Client: How does a binder grip a site made largely of loops, where exposed backbone and acidic side chains sit beside greasy patches? The target is a YCII-related domain-containing protein from Bacillota, and the binder is an 83-residue helical miniprotein.

Target: MEFIYTLKLREELRQSSNWPQADDEAVDAHFEKLKAMLANGKLILAGRTPTMDEDTFGIVIFKADSLEEATRIMKEDPAVMQGTMSARVYPFRTALLRGGKRAKGIVFCESIGLW

Starting binder: SEDDIDLSKKSVEELMWMAFISDNAKFFLRIAKYFVENGAADADLKFLLRKAKRKLKLSKNPEAKKTYKESIALLKKELKARQ

Structure prediction before any mutation:
Amino acid sequence: MEFIYTLKLREELRQSSNWPQADDEAVDAHFEKLKAMLANGKLILAGRTPTMDEDTFGIVIFKADSLEEATRIMKEDPAVMQGTMSARVYPFRTALLRGGKRAKGIVFCESIGLW
Amino acid sequence: SEDDIDLSKKSVEELMWMAFISDNAKFFLRIAKYFVENGAADADLKFLLRKAKRKLKLSKNPEAKKTYKESIALLKKELKARQ
Repeated sequence: MEFIYTLKLREELRQSSNWPQADDEAVDAHFEKLKAMLANGKLILAGRTPTMDEDTFGIVIFKADSLEEATRIMKEDPAVMQGTMSARVYPFRTALLRGGKRAKGIVFCESIGLW
Repeated sequence: SEDDIDLSKKSVEELMWMAFISDNAKFFLRIAKYFVENGAADADLKFLLRKAKRKLKLSKNPEAKKTYKESIALLKKELKARQ
């Protein structure tokens, strides 16, 4: 079964050039979790909108066996646990996805993370 | 090459992402200058400033560090001027 969780950055962080260390560490750990999910075949896609306008958001599209499991995965996200980001999970269906080499775990931001 | 990219033909979204994923400090600075010159939103400049600080911390190349420090100074100056 497929699920999506959406991510919203905490408002004061969205408007800050200087994050508390705990929040910086949480987004680093968040990215490490996503890479682990990619490596074990659970992650379908993760990304974010590039600008920091008030509508900025991230997405994580992934496989889980139930909505209960998907909710647990979202709540255990380090950025959610720290309160760096708020999240909401939904059942999801990937209708179209580009095949080939891009579907084999290409990471575009591996040196600096996602956020 | 990143030196050949015409920044004026890219969206703000594309430039933000290009600055974020690049490990080329001179290219990052070029985008930061372009954003300052074109009145980019405060939140976008603050994000770039945070990233420049992160890239400075992670870089091991002395020339890259110098260039990230230049980006930091540029972005701080602009944000202060807007207050």

Consultant: It has to offer nonpolar surface while replacing the hydrogen bonds that buried polar groups lose to water. Every structure and outcome here is computed, not measured.

Client: Take M16V with R50M. Binder M16 rests on target P50 and T51. Binder R50 touches target S17 and W19, forms a salt bridge with D24 and hydrogen-bonds to the W115 backbone. Would you anticipate weaker binding?

Consultant: Yes, far weaker, with no reliable pose predicted. Methionine cannot supply arginine's polar bonds, and valine has less reach, so either change could be responsible.

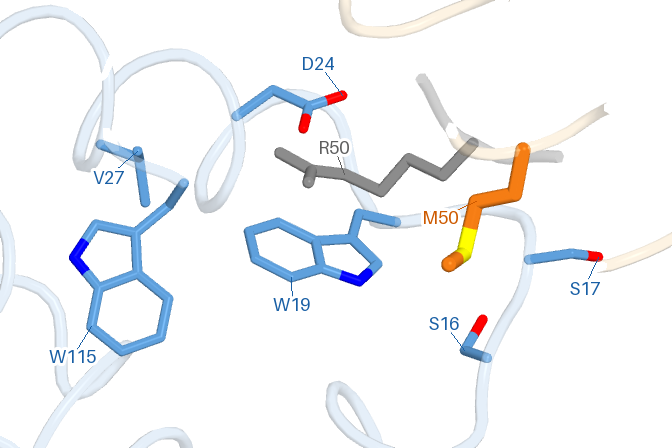
R50M near target W19, D24 and W115, with the old side chain gray, the new one orange and target residues blue. Here and below, any dashes link polar atoms that lie close in one sampled model; the discussion ignores those that don't recur across predictions.

Client: Consider V12S with E13M. In the binder's first helix, V12 grazes target T51, and E13 lies against P50 and T51. Does predicted binding rise, fall or hold?

Consultant: It falls, and the pose shifts. S12 has no lasting contact, while M13 meets target M52. The greasier side chain may favor a different placement.

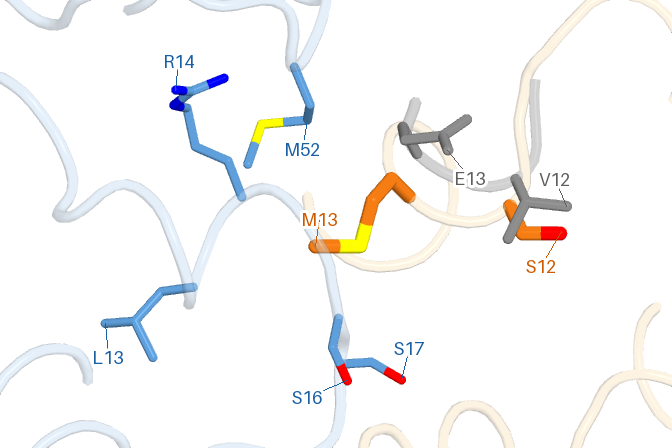
E13M and V12S near target R14, S17 and M52, with the old binder laid onto the new pose.

Client: K55 and L58, in the binder's third helix, brush target I112, and L58 also skims S111. Is K55P with L58I likely to be harmful?

Consultant: Yes, very: the prediction finds no dependable pose. With so little contact at stake, proline disrupting the helix is a plausible cause.

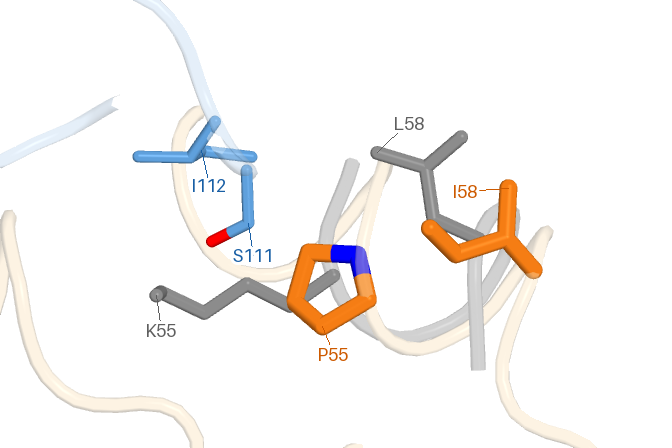
K55P and L58I near target S111 and I112, laid onto the earlier pose.

Client: Binder D44 touches target T51 and hydrogen-bonds to the M52 backbone, while binder K53 bonds to the S17 backbone. D44F with K53V: good idea or bad?

Consultant: Bad. Predicted binding drops sharply, and the placement becomes uncertain. Neither new side chain can hydrogen-bond, which probably leaves the target's backbone unsatisfied.

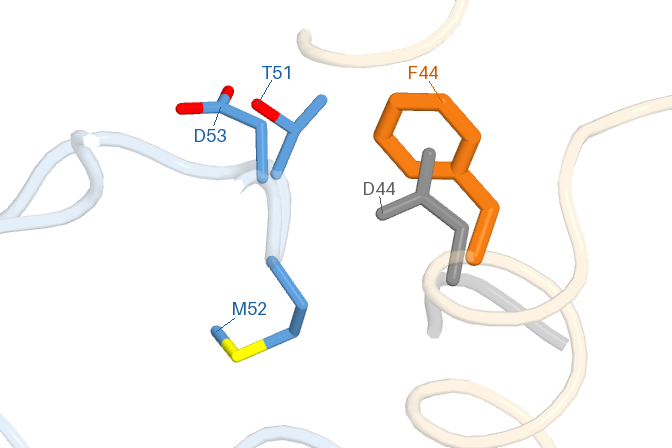
D44F near target T51, M52 and D53, laid onto the earlier pose.

Client: Imagine E13D with K53R, altering the binder's contacts with target P50 and T51 and its bond to the S17 backbone. How would affinity compare?

Consultant: It is predicted to be higher, so this variant becomes the current lead. D13 touches only P50, and R53 keeps the backbone bond. Both retain their charge and may simply fit better, though the contacts show no clear gain.

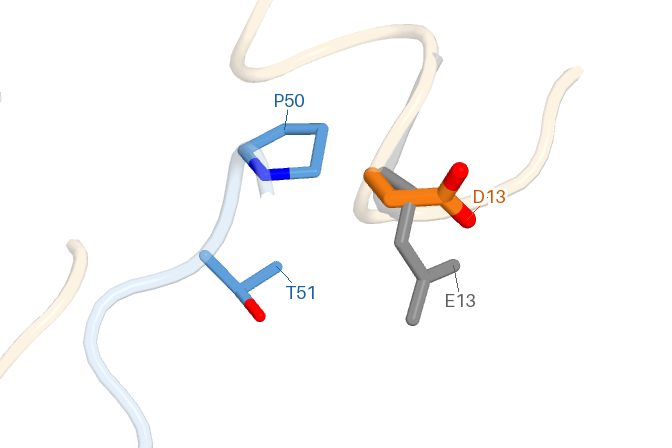
E13D beside target P50 and T51.

Client: In the current lead, I21 just reaches target F108 and C109, and loop residue D23 hydrogen-bonds to target S111. True or false: I21L with D23P would outperform it.

Consultant: False, it is predicted to fall far short. L21 settles against F108, binder F47 gains target W115, and binder R53 gains a bond to S17, but P23 makes no stable contact. Losing the S111 bond or stiffening the loop may outweigh those gains.

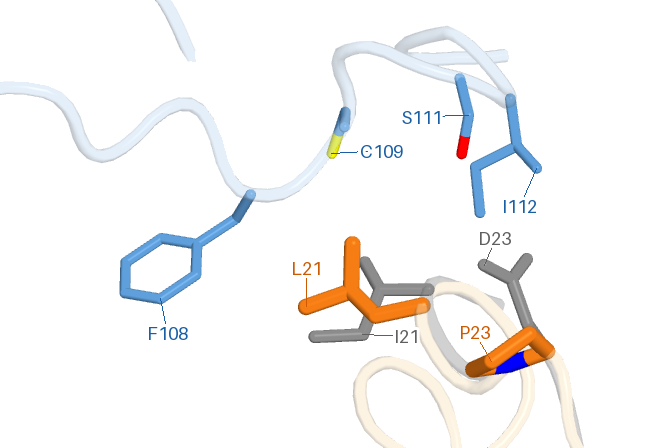
I21L and D23P near target F108, C109, S111 and I112.

Client: Binder F20 lies along target I112, G113, L114 and W115, and binder R50 links D24 with W115. Would you expect F20M with R50K to bind less well?

Consultant: Yes, much less well, with no convincing modelled pose. Lysine keeps the charge but lacks arginine's broad bonding group, and methionine gives up the ring. Either could matter.

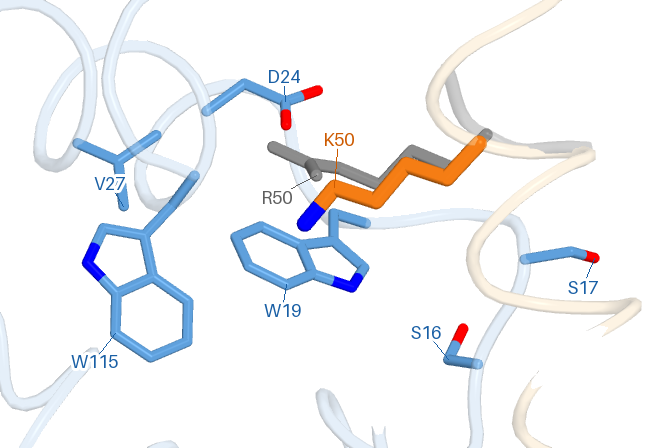
R50K near target W19, D24 and W115, laid onto the earlier pose.

Client: Consider A43I with K51V. Binder A43 touches target M52, while binder K51 touches I112 and bonds to the W115 backbone. What happens to predicted binding?

Consultant: It drops steeply. I43 adds target Q15, but V51 loses the bond and only skims I112. Despite some new contacts elsewhere, binder D44 and K46 also lose their backbone bonds, suggesting that extra bulk at 43 displaces its neighbors.

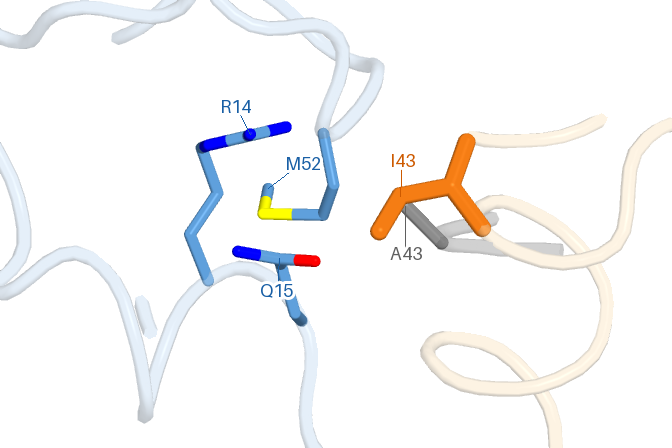
A43I near target R14, Q15 and M52.

Client: Is M16W with K51F likely to hurt? These replace the binder's methionine on target P50 and T51 and its lysine bonded to W115.

Consultant: Yes, severely, and no trustworthy pose is predicted. Tryptophan may be too large, and phenylalanine cannot make the backbone bond.

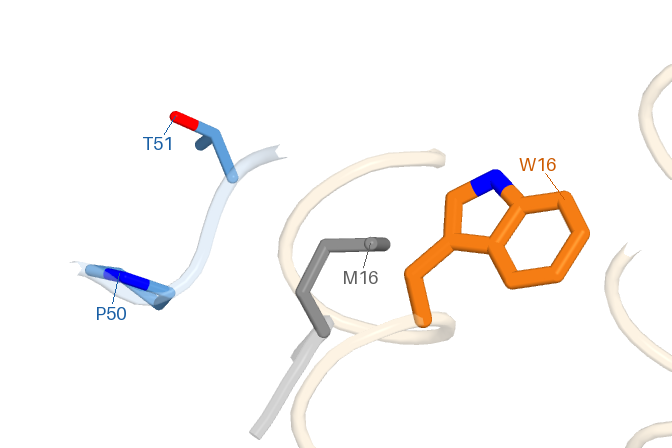
M16W beside target P50 and T51.

Client: Binder A43 and F47 both touch target M52, and F47 also meets R48. A43K with F47Y: good idea or bad?

Consultant: Bad, with far weaker predicted binding and an unresolved pose. Added bulk and polarity probably suit the greasy M52 patch poorly.

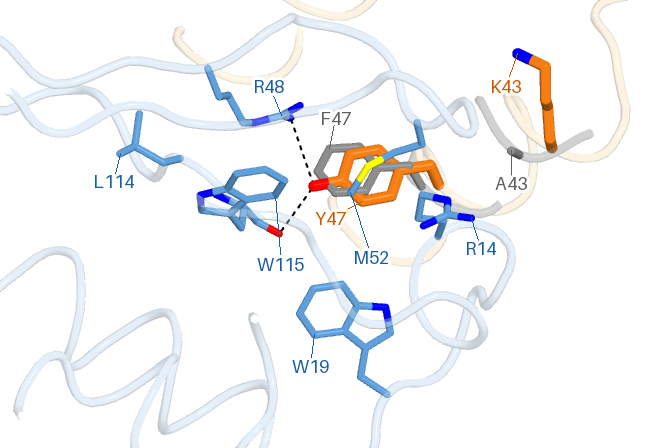
F47Y and A43K near target R14, R48 and M52.

Client: Imagine F47I with R54K. Binder F47 sits against target R48 and M52, and binder R54 forms a salt bridge with D28. How would affinity compare?

Consultant: It is predicted to be much lower, although K54 keeps the bridge. I47 touches Q15 and M52 but not R48, and binder M16 comes away from P50 and T51. The phenyl ring may help seat both contacting helices.

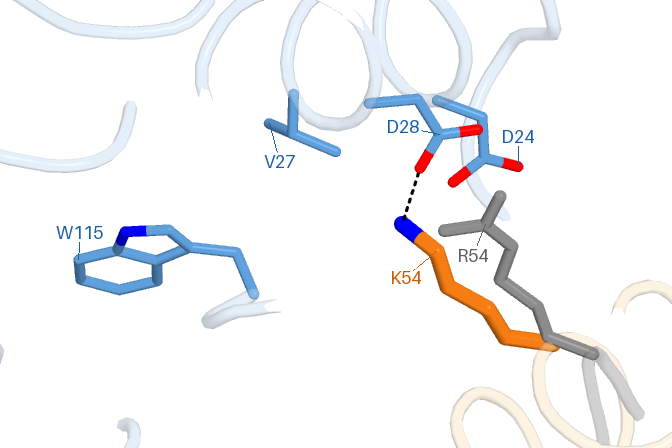
R54K near target D24, V27 and D28.

Client: True or false: F20Y with R50Q would beat the current lead. Binder F20 covers target I112 through W115, and binder R50 pairs with D24.

Consultant: False. Predicted binding is far poorer, without a credible pose. Glutamine cannot form the salt bridge, and tyrosine's hydroxyl may not fit.

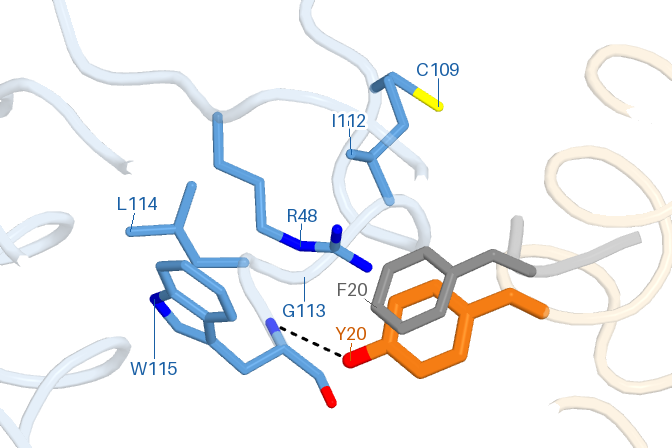
F20Y near target R48 and I112 through W115.

Client: Binder K46 bonds to the target's Q15 backbone and touches S17, and binder R54 pairs with D28. Would you anticipate weaker binding from K46I with R54W?

Consultant: Yes, far weaker, with no firm placement predicted. Both changes put hydrophobic groups opposite polar partners, a likely mismatch.

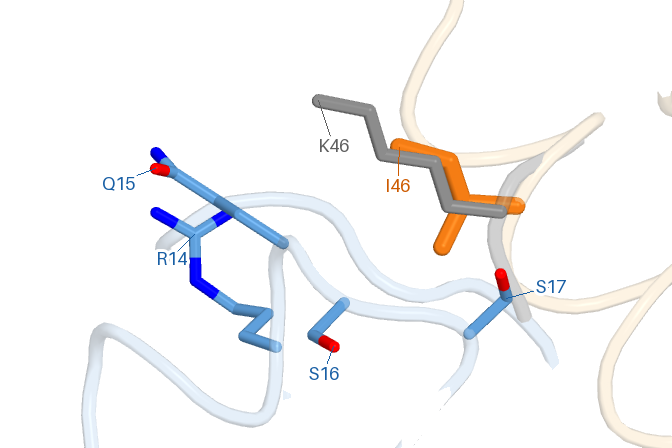
K46I near target Q15, S16 and S17.

Client: Consider R54L with L58N, at the binder's bridge to target D28 and its light contact with S111 and I112. Does predicted binding rise, fall or hold?

Consultant: It falls heavily, and the pose is in doubt. Leucine's inability to pair with D28 seems the likelier cause, though asparagine may also weaken the helix.

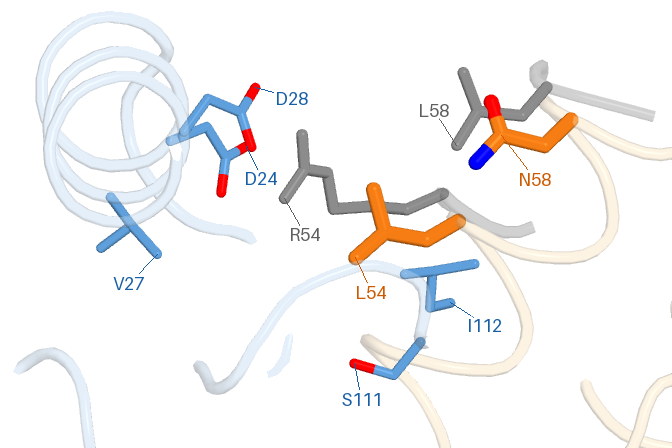
R54L and L58N near target D28, S111 and I112.

Client: Is F47M with K51R likely to be harmful? Binder F47 meets target R48 and M52, and binder K51 meets I112 and the W115 backbone.

Consultant: Yes, markedly, with no reliable pose predicted. Keeping grease and charge is apparently insufficient, so shape may matter at one or both positions.

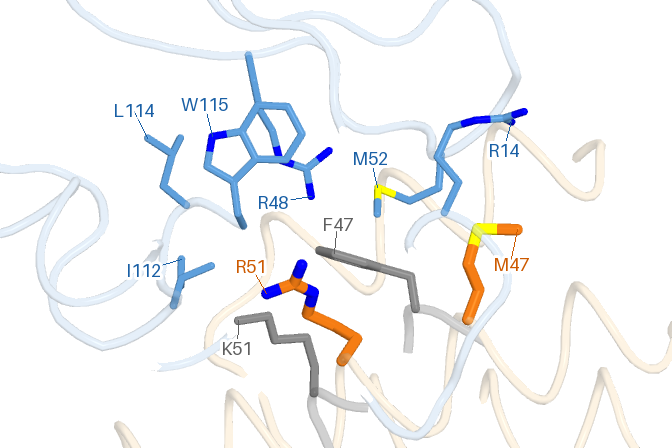
F47M and K51R near target R48, M52, I112 and W115.

Client: Binder M16 rests on target P50 and T51, while F28, in the binder's second helix, has no regular target contact. M16R with F28H: good idea or bad?

Consultant: Bad. Predicted binding plunges, leaving no clear pose. Arginine puts charge against a proline ring, and histidine might disturb the binder's own packing.

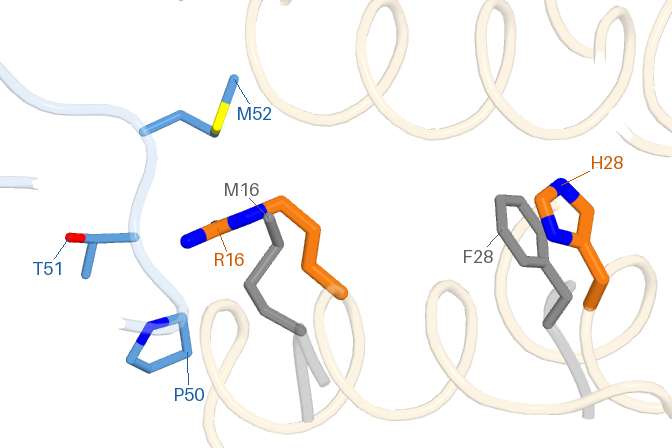
M16R and F28H with target P50, T51 and M52.

Client: Imagine F20H with F47Q, replacing the binder's rings on target I112 through W115 and on R48 and M52. How would affinity compare?

Consultant: It is predicted to be far lower. H20 touches I112 and W115 and bonds to the G113 and L114 backbone, but Q47 keeps only M52. Binder M16 loses its contacts, and binder K51 approaches the like-charged target R48. Losing the ring at 47 may again unseat the binder.

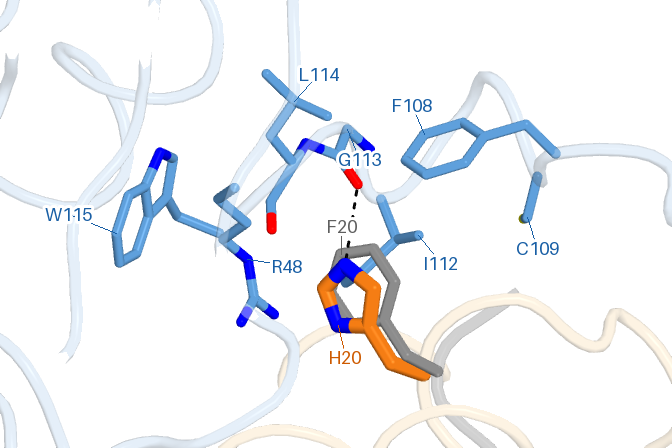
F20H near target R48 and I112 through W115.

Client: True or false: F20H with L49I would outperform the current lead. Binder F20 lies along target I112 through W115, and binder L49 touches S17.

Consultant: True, the prediction improves, and this variant becomes the current lead. H20 again touches I112 and W115 and bonds to the G113 and L114 backbone, now adding a hydrogen bond to R48. I49 stays on S17. Histidine plausibly satisfies polar groups that phenylalanine only covers, provided F47 remains, but neither change is tested alone.

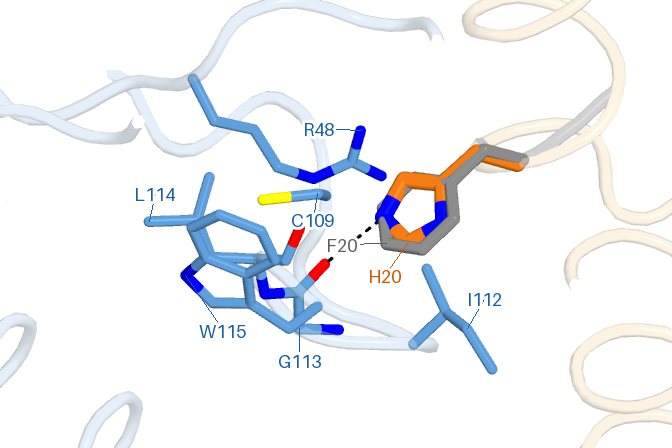
F20H near target R48, G113, L114 and W115.

Client: Binder R50 touches target W19 and bonds to D24 and the W115 backbone, while binder R54 pairs with D28. Would you expect R50M with R54D to bind less well?

Consultant: Yes, far less well, with no dependable modelled pose. Neither salt bridge can form, and D54 probably repels target D28.

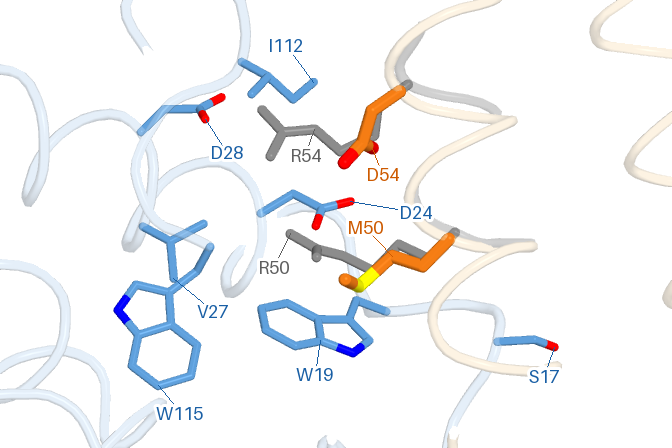
R50M and R54D near target D24, D28 and W115, laid onto the earlier pose.

Client: Which design comes out best overall?

Consultant: The one carrying E13D, F20H, L49I and K53R. Its predicted binding is far better than the starting binder's, and its modelled interface is confident.

Final binder: SEDDIDLSKKSVDELMWMAHISDNAKFFLRIAKYFVENGAADADLKFLIRKARRKLKLSKNPEAKKTYKESIALLKKELKARQ

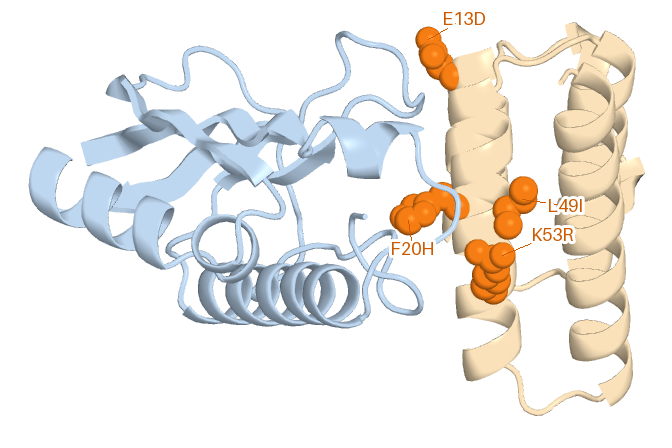
The final complex, with the target pale blue, the binder pale orange and side chains that differ from the start as orange spheres.

Client: What does this target want from a binder?

Consultant: The predictions favor a positively charged third helix: R50 and R54 opposite target D24 and D28, with K46, K51 and R53 bonding to the backbone of target Q15, W115 and S17. Binder D44 supplies another backbone bond, to M52.

They also favor closely fitted packing, with binder D13 and M16 on target P50, small A43 and aromatic F47 on M52, and I49 on S17. Binder W17 and I21, both against C109, complete that surface. At position 20, they favor histidine, which can both pack and hydrogen-bond along the target's tail.

They disfavor greasy replacements for the bonding residues, proline in the third helix, extra bulk at 16 or 43, and replacing F47 or R50 even with similar residues. Because the changes come in pairs, each single-position preference remains an inference.